# Nanobody mutations against a Desulfobulbaceae glycoside hydrolase family 13 N-terminal domain protein

A loop phenylalanine, directly after two aspartates, marked the binding site on this target, a glycoside hydrolase family 13 N-terminal domain-containing protein from Desulfobulbaceae. The binder was a 125-residue nanobody.

Target sequence: MKRVFCLCVGVTLLSGCASHSCRVEGGTLTLLLDRPGAAQVALAISLDRFTPRPAHRTSDAWAVSVPAGASFRYFYLVDNQVFLPDCRLREQDDFGAWNCVYEPEL

Starting nanobody: EVQLVESGGGLVQPGGSLRLSCAASGFTISTYRMAWFRQAPGKEREGVSGIITVIDLTYYADSVKGRFTISSDNAKNTVYLQMNSLRPEDTAVYYCARPNDGYPFFRKPEYVDYWGKGTLVTVSS

Co-folded model of the target and the binder:
Amino acid sequence: MKRVFCLCVGVTLLSGCASHSCRVEGGTLTLLLDRPGAAQVALAISLDRFTPRPAHRTSDAWAVSVPAGASFRYFYLVDNQVFLPDCRLREQDDFGAWNCVYEPEL
Amino acid sequence: EVQLVESGGGLVQPGGSLRLSCAASGFTISTYRMAWFRQAPGKEREGVSGIITVIDLTYYADSVKGRFTISSDNAKNTVYLQMNSLRPEDTAVYYCARPNDGYPFFRKPEYVDYWGKGTLVTVSS
């Protein structure tokens, strides 16, 4: 079974690099965001019209799971502010705003 | 039945202001994206502003940015367009719309599920 990885640019051993990654297991996509200073994190995805999905704090990152079978656009809400992580795939909407893109099989 | 009813249009001098209202029924706006379009005589209908109501995230065409403000009142199930510093080029019929689910098309009329009947805005001396 293939794992789908979201790559981030510039990973260091020192804190201060915001890491964004994802993995797929059993039809579930888990997205991970390394924002240790945040009080709350939510994921907004196009599949449900960007309704905030609260992420759960783990020991290493904020984690949130969504179904893996469809493509979607996304961004995070970090302390209720839009945050676009350093995702590899991006798309600009018809108002010129950038979103991250998840594609199965990429 | 989904209905969108616009109001607030009228005649205004250049530099003036108008506030358009869009009362929605048959659905809850807080779970949908909403948009304002306009159509000037002889022109194609164009999207000028959009909102993701659940998170109050707003979008504007360059031609109206800084002059128009989209907002929503989820308790009243109503979307607004505050239009300031109006110009003759803003003369159009303004339509409230619920775009089709799916990103990235806020501004393409072929991707709109429901339209209001429109309200006329005339900016003239």

All structures and changes in binding came from computation, not experiment. Residues were numbered sequentially along each chain, without an antibody scheme.

In the starting model, the target's phenylalanine, F95, lay against binder Y59, F106 and R107, and the last two hydrogen-bonded to target D94. Binder I52, I55 and L57 in CDR2 covered target F50, P52, F75 and V82, while binder T31, Y32 and D101 surrounded target R49. Each trial was built on, and compared with, the best design so far, called the parent.

## Trial 1: F105->L

F105->L in CDR3 was expected to hurt binding and was dropped. The phenylalanine had only grazed target D94, whereas leucine packed against it. A hydrocarbon offers a carboxylate little, which may be why the closer contact brought no benefit.

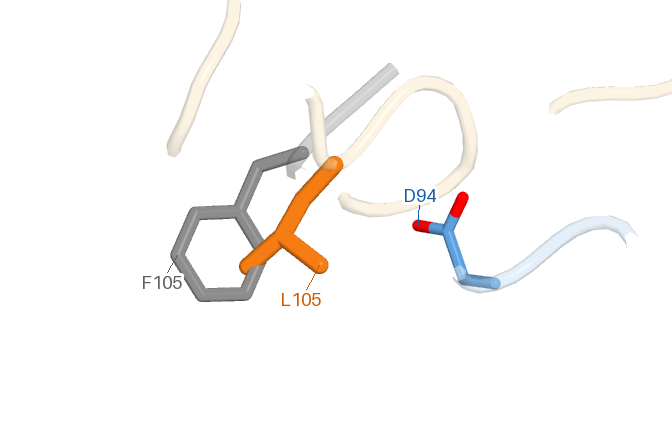
F105->L beside target D94, with the old side chain in gray, the new one in orange and the target in blue. In every panel, a dashed line is a polar contact in that particular model; the text follows the consensus of the predictions, so the two can differ.

## Trial 2: Y59->R, D101->S and K108->R

Together, Y59->R, D101->S and K108->R were predicted to be tolerated, without a gain, so the parent stayed. In CDR2, R59 kept the tyrosine's contact with target F95 but lost A97. In CDR3, S101 gave up the salt bridge to target R49, while R108 formed a salt bridge and a backbone hydrogen bond with target D94, which the lysine had hardly reached. Binder I55 and P104 also gained packing. Gains and losses may have cancelled.

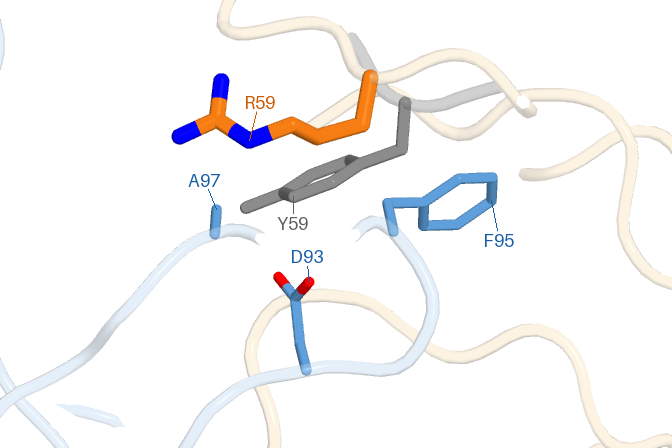
Y59->R with target D93, F95 and A97.

## Trial 3: G50->A

With G50->A in CDR2, the nanobody was predicted to bind more tightly, and this variant became the parent. Glycine had scarcely met target F95, but alanine's methyl group rested against it. The added carbon probably filled a small gap beside the hydrophobic ring.

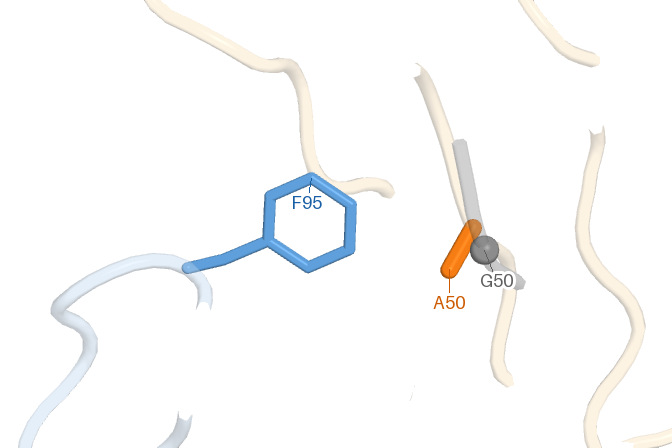
G50->A beside target F95.

## Trial 4: A50->G and R107->K

The pair A50->G and R107->K was computed to be strongly unfavorable and was discarded. Returning to glycine undid the new packing against target F95. In CDR3, K107 kept arginine's contacts with target D94 and F95 and added a hydrogen bond to the D94 backbone, while binder P104 lost its own bond to that backbone. The size of the drop suggested a cost beyond the reversion, although lysine was not tried alone on this parent.

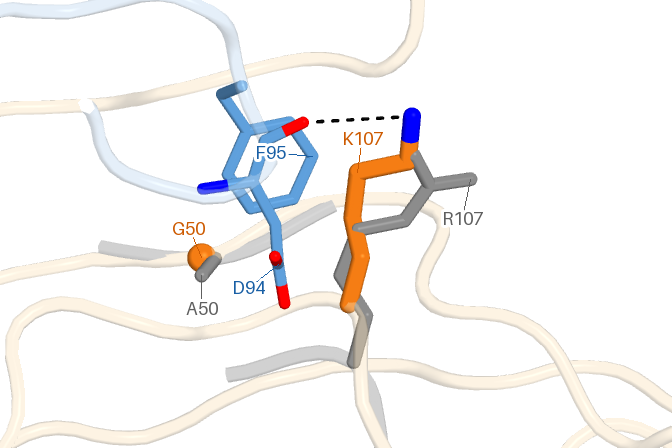
R107->K and A50->G with target D94 and F95.

## Trial 5: T31->S, I55->R and F106->D

T31->S, I55->R and F106->D were predicted to be severely damaging as a set and were not kept. The variant could not be placed reliably on the target. In the parent, the T31 backbone had bonded to target R49, I55 had lain against target P52 and F75, and F106 against target D93 and F95. Putting charges into two hydrophobic contacts, one beside the target's aspartates, was a plausible cause.

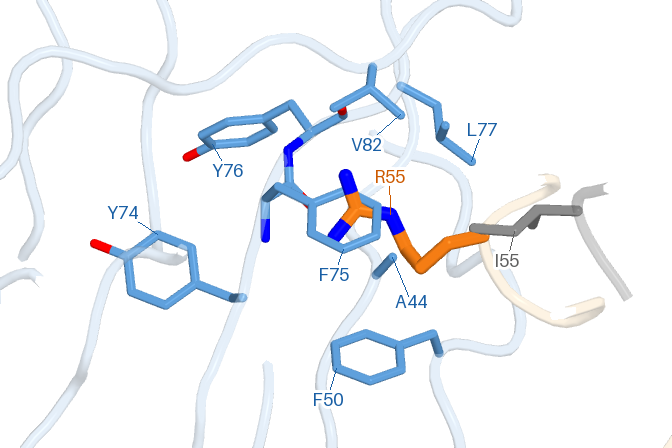
I55->R laid onto the parent's pose, near target F50, F75, L77 and V82.

## Trial 6: P104->V and F106->M

Combining P104->V and F106->M in CDR3 was expected to help, and both were carried forward. Proline had contacted target R73, E91 and D93 and shared a backbone hydrogen bond with D94; valine instead packed against target F50, R73 and D93. Methionine preserved the phenylalanine's contact with target F95 and its backbone bond to D94, while contact with target D93 passed to binder F105. More adaptable hydrophobic residues may have let the loop settle better, but neither mutation could be credited separately.

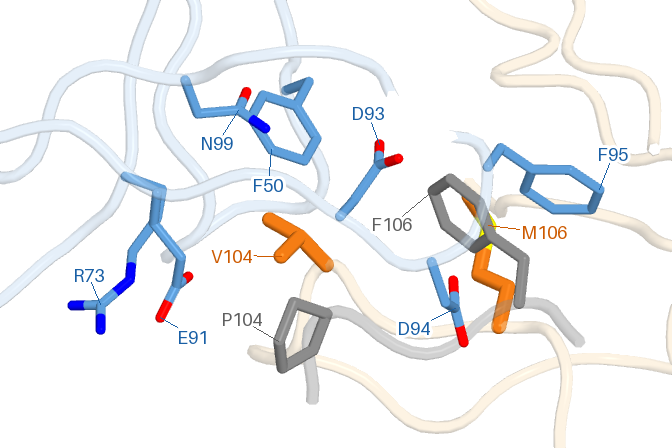
P104->V and F106->M among target F50, R73, E91, D93, D94 and F95.

## Trial 7: V54->I, L57->K and G102->D

V54->I, L57->K and G102->D were jointly predicted to be advantageous, and all three entered the parent. In CDR2, the larger I54 reached target T51 as well as P52. K57 lay against target F75 and V82 as leucine had, presumably using its hydrocarbon stem. Binder position 102 made no lasting contact before or after, but nearby Y103 gained target S46 and F50, V104 shifted from target R73 to E91, and F105 drew back from the aspartates. The benefit could have come from either loop.

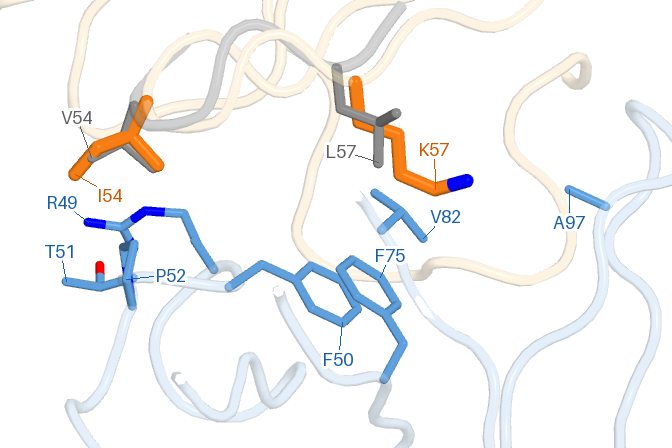
V54->I and L57->K with target T51, P52, F75 and V82.

## Trial 8: I52->P and V104->T

A variant carrying I52->P and V104->T was predicted to bind far more weakly and was set aside. No dependable model of its complex emerged. Binder I52 had packed against target F50, and V104 had touched target E91 while bonding to the D94 backbone. Proline may have distorted CDR2, or threonine's hydroxyl may have been costly to bury.

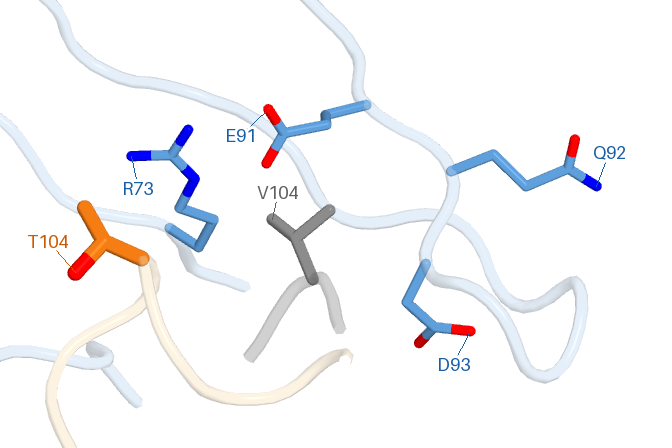
V104->T laid onto the parent's pose, with target R73, E91, Q92 and D93.

## Trial 9: V104->P, F105->V and R107->K

The CDR3 mutations V104->P, F105->V and R107->K were computed to be highly unfavorable, leaving the parent in place. The contacts explained little. P104 kept valine's interactions and added target D93, V105 remained at the fringe of target D94, and K107 matched arginine's contacts with target D94 and F95. Only the contact between binder Y103 and target S46 disappeared. R107->K had now appeared in two large predicted losses, both times alongside other mutations.

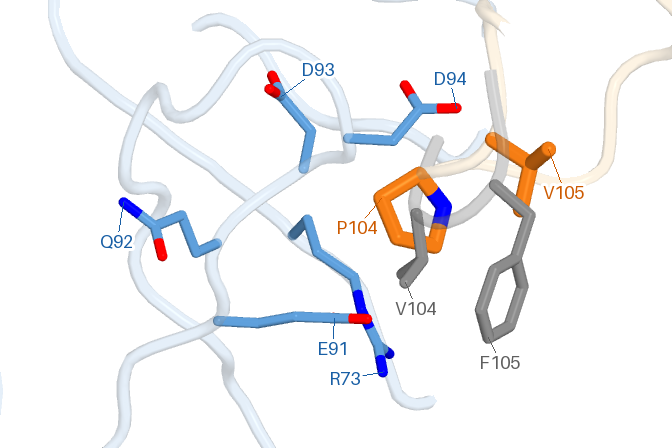
V104->P and F105->V with target R73, E91, Q92, D93 and D94.

## Trial 10: M106->V

On its own, M106->V was expected to hurt badly, so methionine stayed. It had packed against target D93 and F95 and made a backbone hydrogen bond to D94, whereas valine merely rested against D94. Binder Y103 also lost target S46 and F50. Since both phenylalanine and methionine had reached target F95, the short, beta-branched valine probably lacked the length for this position.

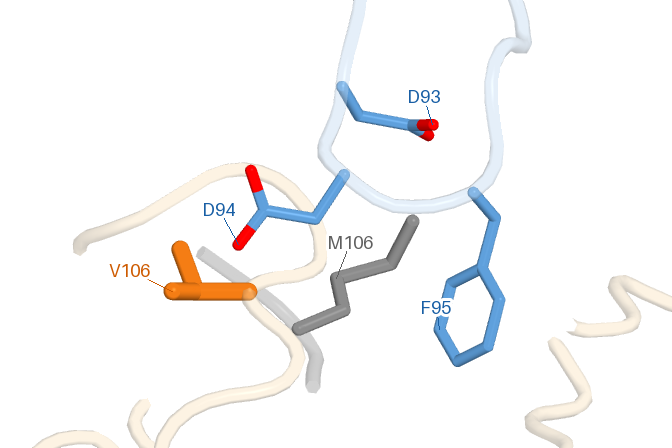
M106->V with target D93, D94 and F95.

## Trial 11: Y59->H and V104->A

Y59->H with V104->A was predicted to be very damaging, and neither was retained. Histidine still met target F95 but lost the tyrosine's contact with A97. Alanine kept the backbone bond to target D94 but lost valine's packing against E91. Reduced packing was a possible cause, though the A97 contact had also vanished in the tolerated combination of trial 2.

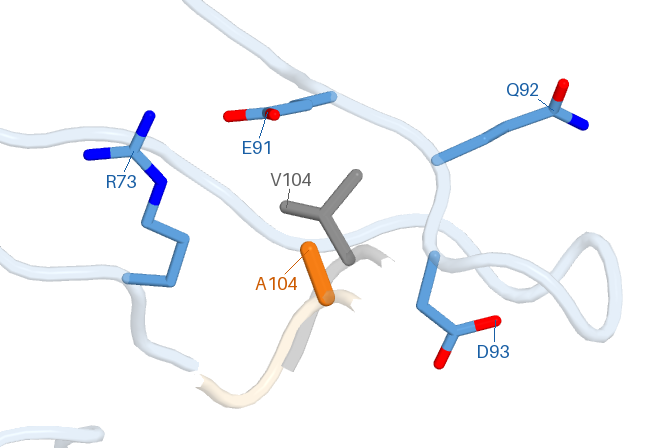
V104->A with target R73, E91, Q92 and D93.

## Trial 12: T31->A

T31->A in CDR1 was computed to be neutral, and the parent was unchanged. By this stage threonine only brushed target R49, and alanine did the same. Even in the starting design this position had bonded through its backbone, so the side chain seemed to matter little.

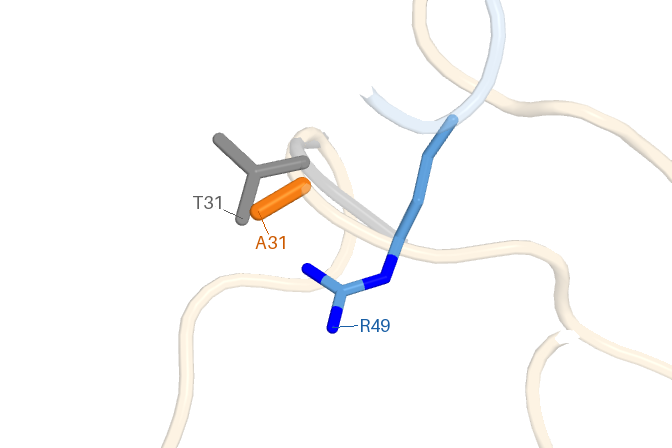
T31->A beside target R49.

## Trial 13: K57->F

After K57->F, the nanobody was predicted to bind more weakly, and lysine was kept. Phenylalanine retained the contact with target V82 but lost F75. Leucine and lysine had each touched both, suggesting that an aliphatic chain fitted this hydrophobic patch better than a rigid ring.

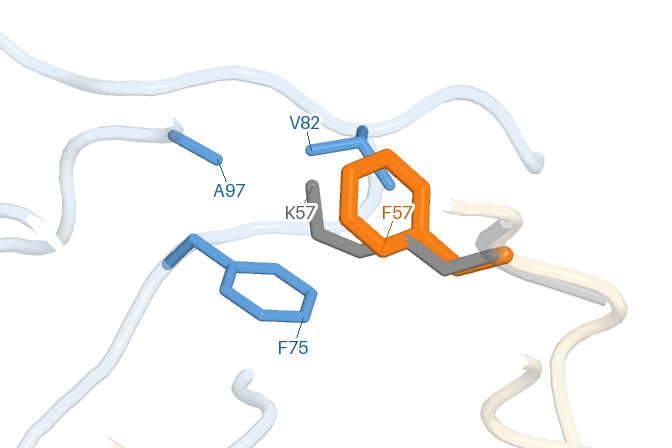
K57->F with target F75, V82 and A97.

## Trial 14: Y32->F

Y32->F in CDR1 was predicted to be tolerated, but offered no advantage and was not adopted. Both rings lay against target R49. The hydroxyl therefore appeared dispensable, consistent with an aromatic face doing the work against the arginine.

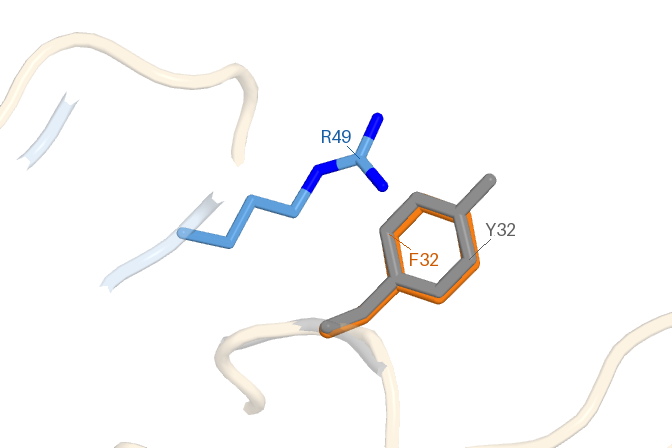
Y32->F beside target R49.

## Trial 15: Y32->D

At the same position, Y32->D was computed to be strongly unfavorable and was rejected. Aspartate replaced the ring's packing against target R49 with a salt bridge. A charge pair must repay the cost of shedding water, and this one apparently could not make up for the broad contact that tyrosine or phenylalanine supplied.

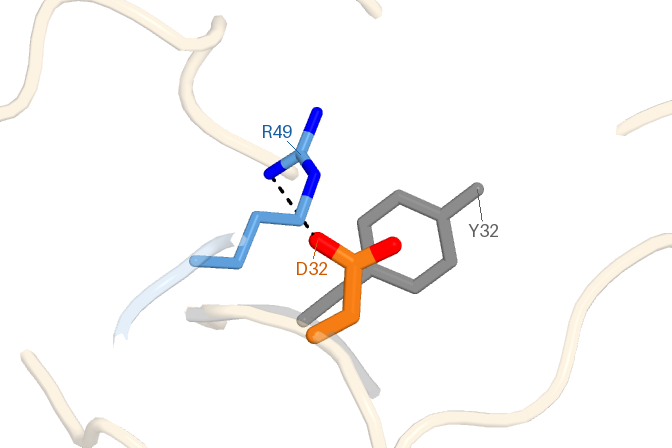
Y32->D beside target R49.

## Trial 16: R107->N

R107->N was expected to hurt greatly, so arginine remained. Asparagine kept the contacts with target D94 and F95 and even added a hydrogen bond to the D94 backbone, so its own contacts did not explain the result. Elsewhere in CDR3, Y103 lost target S46 and F50, and V104 moved from target E91 to R73. Losing a positive charge near the aspartates may have mattered, but the lysine variants had also fared poorly, hinting at a role for arginine's shape.

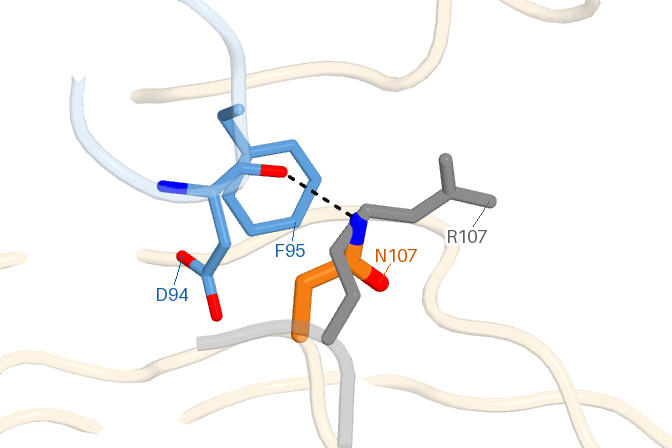
R107->N with target D94 and F95.

## Trial 17: Y103->V

With Y103->V, the nanobody was predicted to bind about as tightly as the parent, which was retained. Valine gave up the tyrosine's contacts with target S46 and F50. Neighboring V104 picked up target F50 and R73 while losing E91 and its backbone bond to D94, and binder F105 replaced M106 against target D93. This repacking may have compensated for the missing ring.

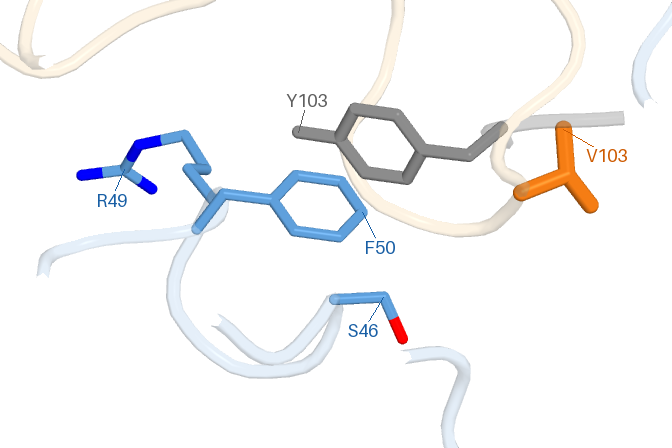
Y103->V with target S46, R49 and F50.

## Trial 18: Y103->G, M106->I and R107->N

Y103->G, M106->I and R107->N together were predicted to be severely damaging and were dropped. The binding geometry was too uncertain to assign new contacts. In the parent, Y103 had covered target S46 and F50, while M106 and R107 had held target D94 and F95. R107->N alone had already produced a large predicted loss, and beta-branched isoleucine may have shared valine's difficulty at binder position 106.

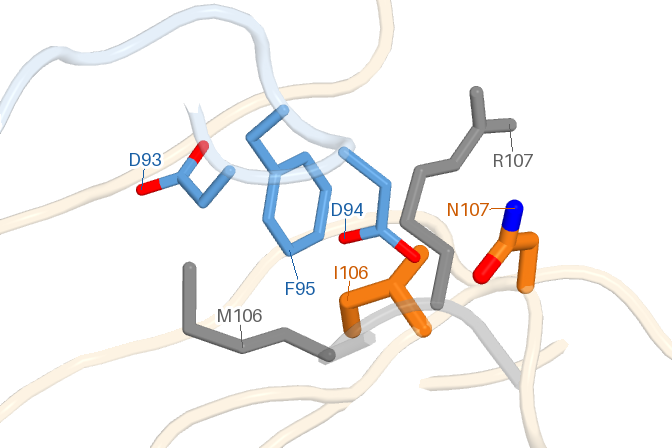
R107->N and M106->I laid onto the parent's pose, with target D93, D94 and F95.

## The final design

The best design was the one made in trial 7, carrying G50->A, V54->I, L57->K, G102->D, P104->V and F106->M. It was predicted to bind far more tightly than the starting nanobody, and its interface was modelled with confidence.

Final nanobody: EVQLVESGGGLVQPGGSLRLSCAASGFTISTYRMAWFRQAPGKEREGVSAIITIIDKTYYADSVKGRFTISSDNAKNTVYLQMNSLRPEDTAVYYCARPNDDYVFMRKPEYVDYWGKGTLVTVSS

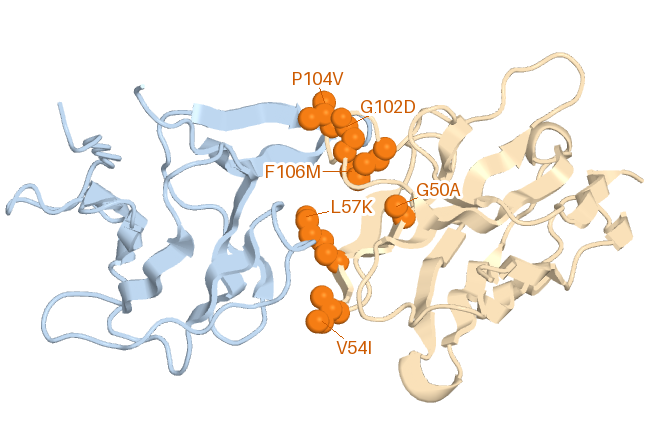
The final complex, with the target in pale blue, the binder in pale orange and the side chains that differ from the start as orange spheres.

## What this target wanted from a binder

The predictions favored a close fit around target D94 and F95. On the binder, that meant alanine over glycine at position 50, a long hydrophobic residue such as methionine at 106, and arginine at 107, with the last two bonding to D94 through their backbones. Binder Y59 against target F95 and A97, and V104 against target E91, completed this region, though neither position was changed alone.

Across target F50, T51, P52, F75, L77 and V82, the favored design used aliphatic CDR2 side chains: isoleucines at 52, 54 and 55, and lysine at 57. Of these, only position 57 was tested singly. Target R49 was best served by an aromatic ring at binder position 32, accompanied in the model by a salt bridge from binder D101. Binder positions 31 and 103 accepted smaller residues.

The predictions argued against aspartate at binder position 32, phenylalanine at 57, leucine at 105, valine at 106 and asparagine at 107. Combined mutations also cast doubt on proline at 52, charges at 55 or 106, threonine or alanine at 104, and lysine at 107. An added salt bridge or hydrogen bond did not ensure tighter predicted binding when existing packing was lost.